The target is a polymerase nucleotidyl transferase domain-containing protein from an unclassified Bacillota bacterium, and the sequence may cover just one domain. The site on it combines strands, neighbouring loops and a helix, with acidic and hydrophobic side chains close together.

Target sequence: MGFRMPRAREREKMLDAALQRFLSGVVSTDVEQVIHFGSHAAGSVNSSSDIDLIVIRPTSLPFVHRADDLVDLFPPGTPVDLLVYTPEEWSHLSANRGFHKQAREEGRVIYDARRRGRASVAEPGGA

The binder was a 119-residue nanobody, starting from: QVKLEESGGGLVQAGRSLRLSCAASEHTSSLSWMGWFRQAPGKERESVAVIYRYADGTSYADSVKGRFTISRDNAKKTLYLQMNSLKPEDTAVYYCAAKGFSTSSPVSWGQGTQVTVSS

Here is the predicted structure of the unmutated complex.
């Protein structure tokens, strides 16, 4: 049976809402891409699932501060794992390391600043 | 909050090696990331090496790439930093740090361990 527990459905709704709030706010930042992966992205949410995101931005901030402004785009207490890379770092990691193989193979680009600048014709509702 | 305790620091000659350990009160796989940071006298604390939960991903400061290796043993709840080819510029207090997954979770810090590299 593919039945999910009732608590998993409530968690998935909470994670969905938190992700939508984040995406609404990210458009005002220097973020270039957001990649969504993990159990939430796969639709296999359980009671301990987090939002798993790789964020690509051209930041000069030290590692521990790269996500500070992005964290504020989520409701407080959101169970999220933000992995923030520069475009250069991400290129090297994704080419040479299998540790994010799951993210590369299962992940979905859910935000891409380059496509926003070009692709309004393809969207039915047009903003 | 995870509690962190560093060990393994000391005085060492340039070109030699040290291995730092950080004991954690929780399984390291239940944390979003753990890392080593350092602070030399009169300088700001800087990231040295970070290990992420997923696929044992790692990130290093440019100044230590190829010389330092971060690793973890989840069964022992321990984070390691292997420091090879040490230079006087590596002299600092080294801190272990970790963060959970919640956007409200603060970074947890250890008390630090001194590494002094003599020429």
């Amino acid at each position: 049976m593919g039945f999910r527990m009732p608590r998993a459905r409530e968690r998935e709704k909470m994670l969905d809402a938190a992700l939508q709030r984040f995406l609404s706010g990210v458009v005002s930042t220097d973020v270039e891409q957001v990649i969504h992966f993990g159990s939430h992205a796969a639709g296999s949410v359980n009671s301990s699932s987090d939002i798993d995101l790789i964020v690509i931005r051209p930041t000069s901030l030290p590692f521990v501060h790269r996500a500070d402004d992005l964290v504020d785009l989520f409701p407080p207490g959101t169970p999220v794992d933000l992995l923030v890379y520069t475009p250069e770092e991400w290129s090297h990691l994704s080419a040479n390391r299998g540790f994010h193989k799951q993210a590369r193979e299962e992940g979905r680009v859910i935000y891409d600043a380059r496509r926003r600048g070009r692709a309004s014709v393809a969207e039915p509702g047009g903003a | 909050q995870v509690k962190l305790e560093e060990s393994g620091g000391g005085l060492v000659q340039a070109g030699r090696s040290l291995r730092l350990s950080c004991a954690a009160s929780e399984h390291t796989s239940s944390l979003s990331w753990m890392g080593w940071f350092r602070q030399a006298p009169g300088k700001e604390r800087e990231s040295v090496a970070v290990i992420y939960r997923y696929a044992d991903g790692t990130s290093y400061a440019d100044s230590v790439k190829g010389r330092f290796t971060i690793s973890r043993d989840n069964a022992k709840k321990t984070l390691y930093l292997q420091m090879n080819s040490l230079k006087p510029e590596d002299t600092a207090v080294y801190y272990c740090a970790a963060k959970g997954f919640s956007t409200s979770s603060p970074v947890s810090w250890g008390q630090g361990t001194q590494v002094t590299v003599s020429s």

Residues are numbered sequentially along each chain, without an antibody scheme. All structures and outcomes here were computed, and none was measured.

## Trial 1: A55G

Binder Ala55, in CDR2, only grazed target Phe99. The calculation favored A55G, which became the current lead. Glycine made no steady contact, so the contacts do not explain the gain, though extra backbone freedom may have helped.

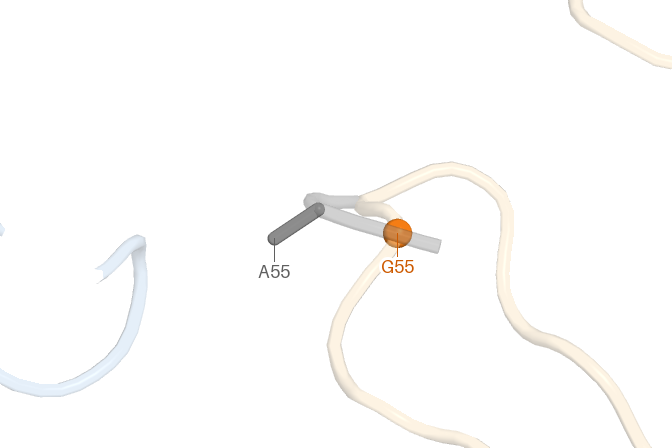
A55G, with the old binder laid onto the new pose and no target residue near enough to draw; close-ups show old side chains gray, new ones orange and target residues blue. Each close-up shows one of several predicted models, with close polar atoms joined by dashes; the text follows the consensus of the predictions, so the two can differ.

## Trial 2: F101I

In CDR3, binder Phe101 lay against target Asp81 and shared a backbone hydrogen bond with Val80. F101I was favored and carried forward. Isoleucine kept both interactions and also packed against target Asp50, Pro79 and Val80. Its compact, branched shape probably fitted beside the strand better than a flat ring.

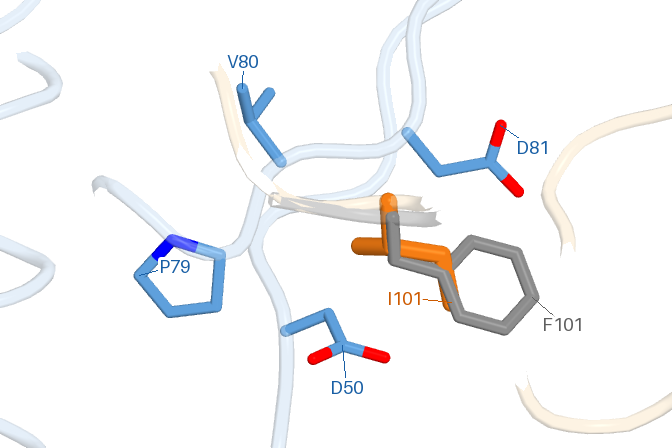
F101I with target Asp50, Pro79, Val80 and Asp81.

## Trial 3: T103L

Binder Thr103 packed against target Val71, Phe74 and Thr78 and hydrogen-bonded to the backbone of Pro75, Gly77 and Thr78. The calculation strongly disfavored T103L. No reliable pose emerged, but leucine is larger and lacks a hydroxyl, so it probably could not satisfy that loop's backbone.

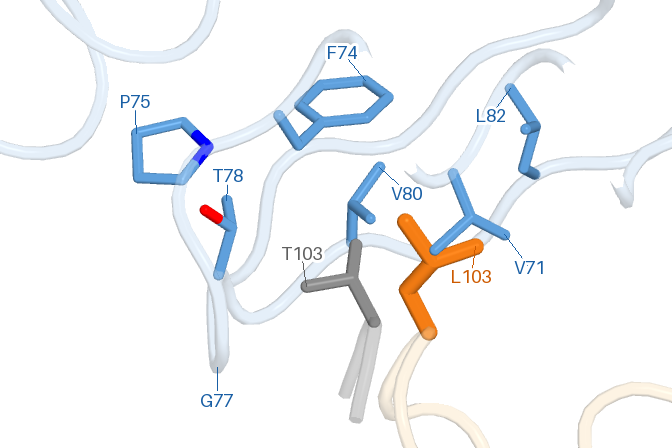
T103L with target Val71, Phe74, Pro75, Gly77 and Thr78.

## Trial 4: G100R+T103S

Binder Gly100 had no steady partner, while Thr103 held the target's Pro75–Thr78 loop. G100R+T103S was favored and became the current lead. Serine kept the hydrogen bonds but gave up target Val71, and binder Ser104 gained packing against target Pro76. Arg100 found no steady contact. The hydroxyl seems to matter more than threonine's methyl, although neither edit can be credited alone.

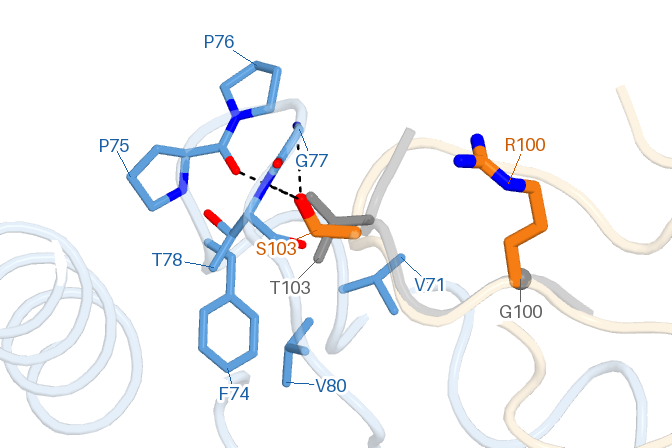
G100R+T103S with target Val71, Phe74 and the Pro75–Thr78 loop.

## Trial 5: I101L+S102I

In the current lead, Ile101 packed against target Asp50, Val80 and Asp81, and Ser102 made the backbone hydrogen bond with Val80. I101L+S102I was heavily disfavored. Leu101 took over that bond but packed only against Asp81, while Ile102 touched target Gly77. The thinner packing may have been costly, but the pair did not separate the causes.

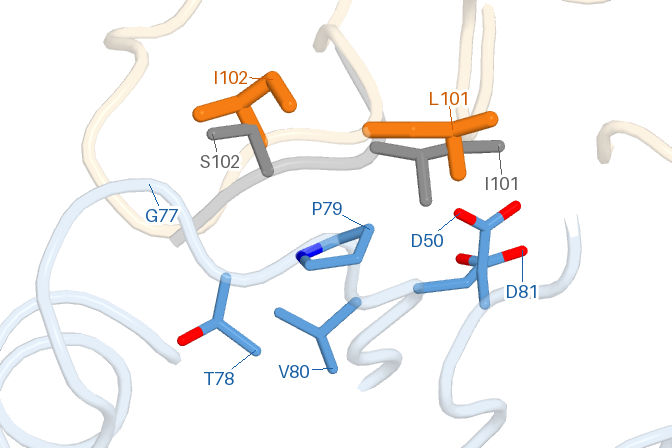
I101L+S102I with target Asp50, Gly77, Val80 and Asp81.

## Trial 6: D56N+S103H

Binder Asp56 rested on target His100, and Ser103 bonded to the Pro75–Thr78 loop. The calculation strongly disfavored D56N+S103H. Asn56 lost its contact. His103 packed against target Val71, Phe74, Pro76 and Gly77 without the hydrogen bonds, and binder Ser104 lost its hold on Pro76 and Gly77. A new bond from binder Tyr52 to target Tyr85 apparently could not make up for these losses.

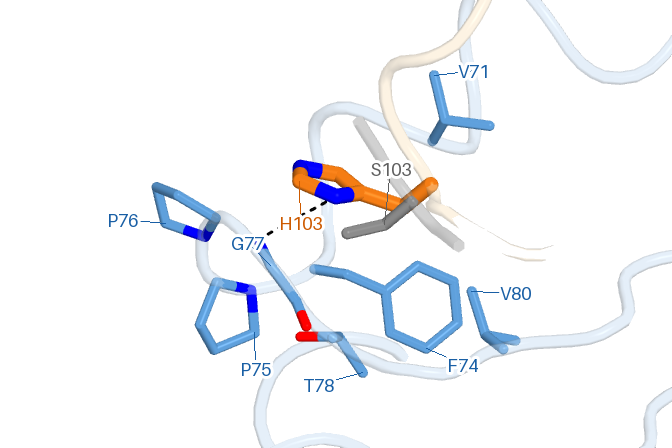
S103H with target Val71, Phe74, Pro76 and Gly77.

## Trial 7: I101W+V107D

Binder Ile101 sat against target Asp50, Val80 and Asp81, while Val107 just brushed target Val64. I101W+V107D was disfavored by a wide margin. The complex had no dependable pose. Tryptophan may have been too bulky, or aspartate poorly suited to a hydrophobic neighbour.

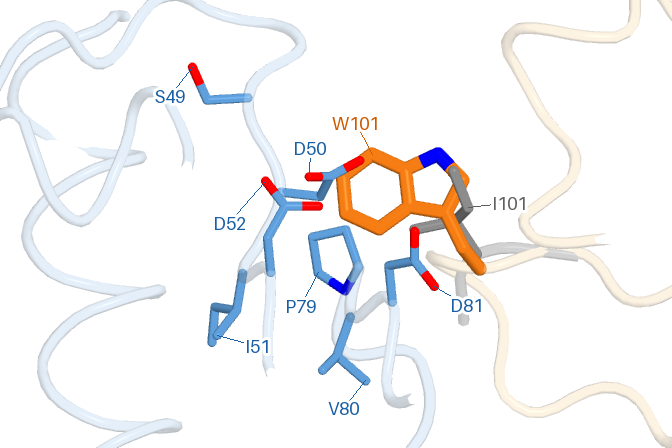
I101W, laid onto the earlier design's pose, with target Asp50, Pro79, Val80 and Asp81.

## Trial 8: S103Q

Besides its hydrogen bonds, binder Ser103 packed against target Phe74 and Thr78. The calculation strongly disfavored S103Q. Glutamine bonded to the backbone of target Val71, Gly77 and Thr78, but the Pro75 bond disappeared, as did binder Ser104's contacts. Polarity alone was apparently insufficient, and the longer side chain probably disturbed the fit.

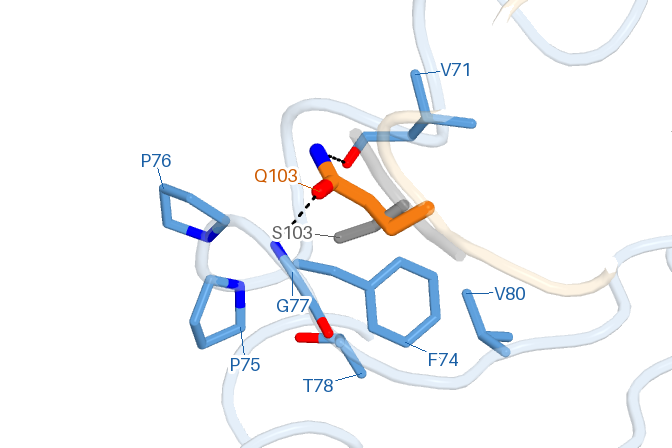
S103Q with target Val71, Phe74 and the Pro75–Thr78 loop.

## Trial 9: I101L

I101L alone replaced the binder isoleucine that touched target Asp50, Val80 and Asp81. It was heavily disfavored. Leucine retained only Asp81, and this edit could by itself account for trial 5. The two residues are isomers, so the position of the branch probably mattered: isoleucine branches nearer the backbone.

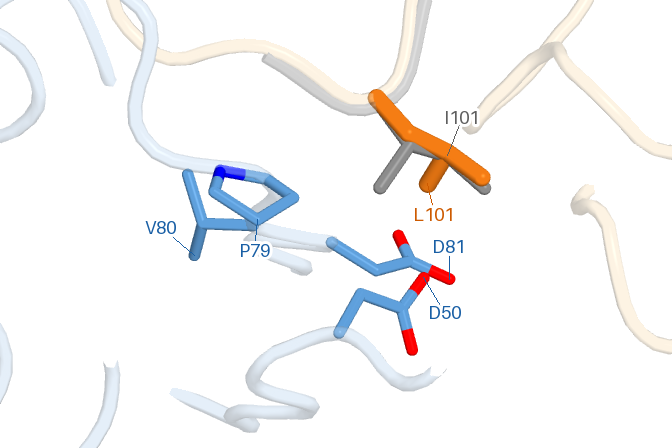
I101L with target Asp50, Pro79, Val80 and Asp81.

## Trial 10: D56G+S102V

Binder Asp56 touched target His100, and Ser102 was backbone-bonded to target Val80. The calculation disfavored D56G+S102V. Gly56 made no steady contact, and Val102 packed against target Gly77. The Val80 bond passed to binder Ile101, which stopped packing against that residue. Either the lost His100 contact or this CDR3 rearrangement could have been responsible.

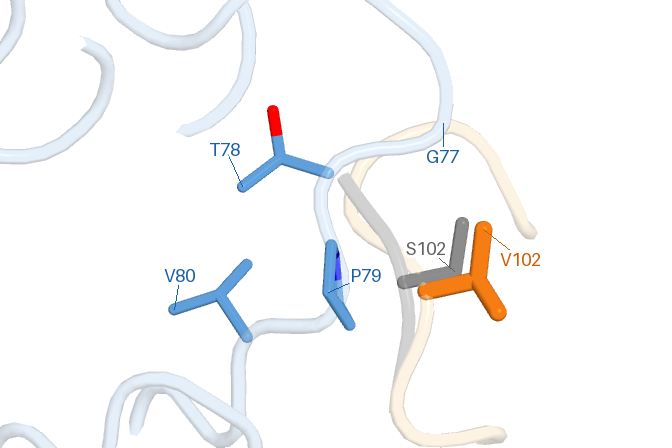
S102V with target Gly77, Thr78, Pro79 and Val80.

## Trial 11: S102V+S103T

Binder Ser102 and Ser103 bonded to target Val80 and the preceding loop, respectively. S102V+S103T was disfavored. Threonine kept the loop bonds and added packing against target Val71 and Val80, and binder Tyr52 bonded to target Val84's backbone. However, Val102 again touched Gly77 and ceded the Val80 bond to Ile101, while Ser104 lost its contacts. Branched side chains here may have crowded CDR3.

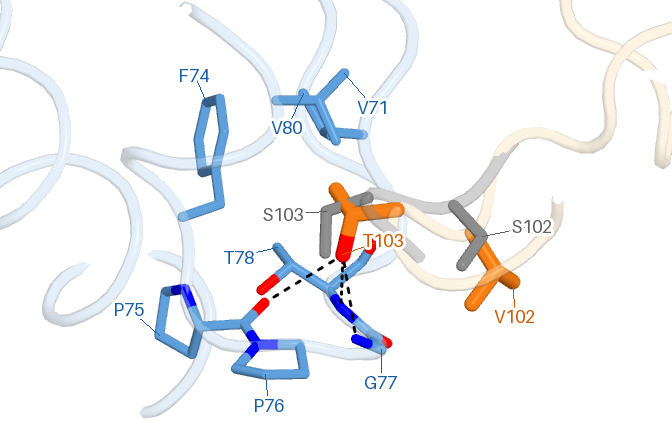
S102V+S103T with target Val71, Phe74, Gly77 and Val80.

## Trial 12: S32Y+S102D

Binder Ser32, in CDR1, hydrogen-bonded to target Asp81, and Ser102 to Val80's backbone. The calculation strongly disfavored S32Y+S102D. With no trustworthy pose, the cause remained uncertain. Tyrosine may not have fitted, or the added negative charge may have been repelled by the acidic site.

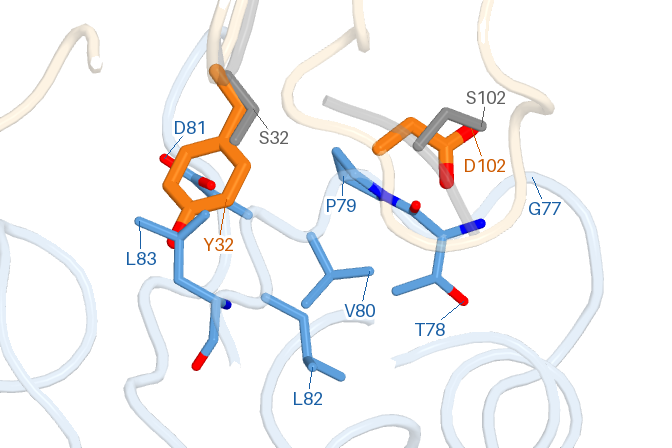
S32Y+S102D, laid onto the earlier design's pose, with target Gly77 through Leu83.

## Trial 13: Y52G+G57S

Binder Tyr52 packed against target Phe63, Leu83 and Phe99, while Gly57 skimmed Phe99. Y52G+G57S was favored and became the current lead. Gly52 hardly reached Leu83, but binder Trp33 now packed there. Ser57 met target His100, binder Asp56 bonded to target Lys101's backbone, and Ser32 gained packing against Asp81. Removing the ring may have let the binder settle closer, though the edits were not tested separately.

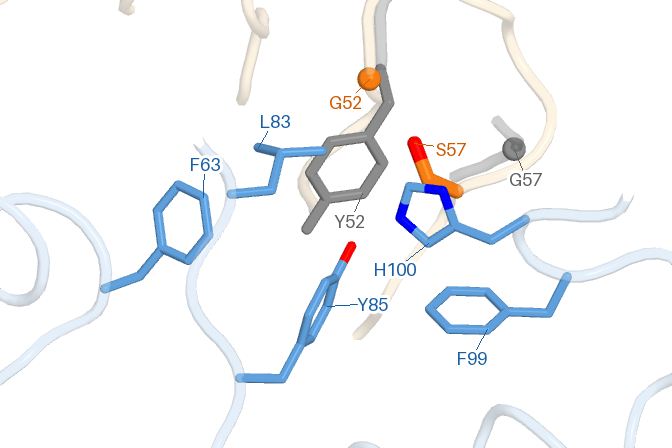
Y52G+G57S with target Phe63, Leu83, Phe99 and His100.

## Trial 14: Y54P

Binder Tyr54 packed against target Phe37 and Asp52 and hydrogen-bonded to the latter. Y54P was heavily disfavored. Proline touched target Phe37 and Phe99 but lost Asp52, and binder Asp56 let go of target His100 and Lys101. Besides lacking tyrosine's hydroxyl, rigid proline probably reshaped CDR2.

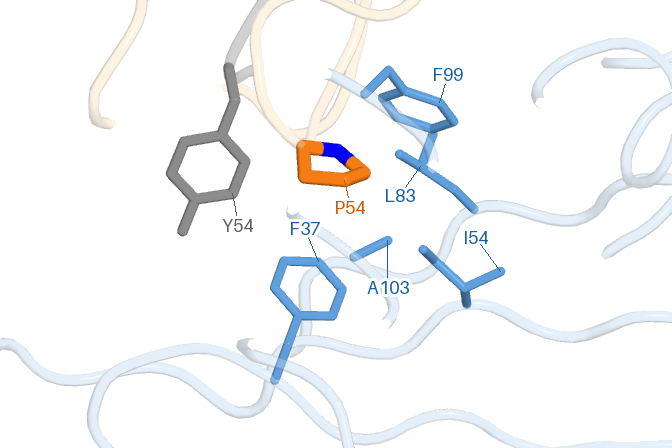
Y54P, with the old binder laid onto the new pose, beside target Phe37, Leu83 and Phe99.

## Trial 15: S103M

Binder Ser103 still hydrogen-bonded to target Pro75, Gly77 and Thr78. The calculation strongly disfavored S103M. Methionine packed against target Val71, Phe74, Val80 and Leu82 but made none of those bonds. Binder Asp56 also lost its hydrogen bonds and Ser57 its contact, suggesting that the long side chain shifted the whole binder.

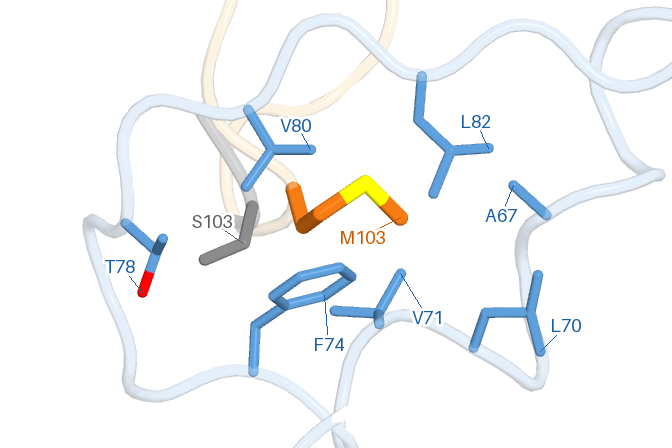
S103M with target Val71, Phe74, Val80 and Leu82.

## What this target wants

The best design came from trial 13 and carried Y52G+A55G+G57S+G100R+F101I+T103S. The calculation favored it greatly over the start, and its predicted interface was confident.

Final sequence: QVKLEESGGGLVQAGRSLRLSCAASEHTSSLSWMGWFRQAPGKERESVAVIGRYGDSTSYADSVKGRFTISRDNAKKTLYLQMNSLKPEDTAVYYCAAKRISSSSPVSWGQGTQVTVSS

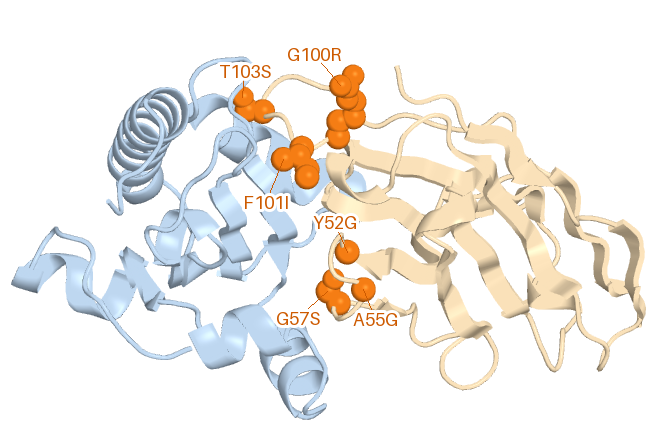
The final complex, with the target pale blue, the binder pale orange and side chains that differ from the start as orange spheres.

In CDR3, the predictions favor isoleucine at binder position 101, against target Asp50 and Pro79–Asp81, and a small hydroxyl side chain at 103, bonded to the Pro75–Thr78 loop backbone. Ser104 supports that grip. Serine is also the safer choice at 102, although its replacements were only tested in pairs.

In CDR2, they favor Tyr54 against target Phe37 and Asp52, glycine at 55, and the Gly52 and Ser57 combination, with Asp56 meeting target His100 and Lys101. Binder Arg53 forms salt bridges with target Asp50, Asp52 and Asp81, and Ser32 also bonds to Asp81. Binder Trp33, Phe37, Val50 and Trp109 cover the hydrophobic patch around target Phe63 and Val64. These four and Arg53 were never varied, so their importance rests on modelled contacts alone.

The predictions argue against leucine at binder position 101, proline at 54, and anything larger than threonine at 103, where extra packing never made up for a disturbed set of hydrogen bonds.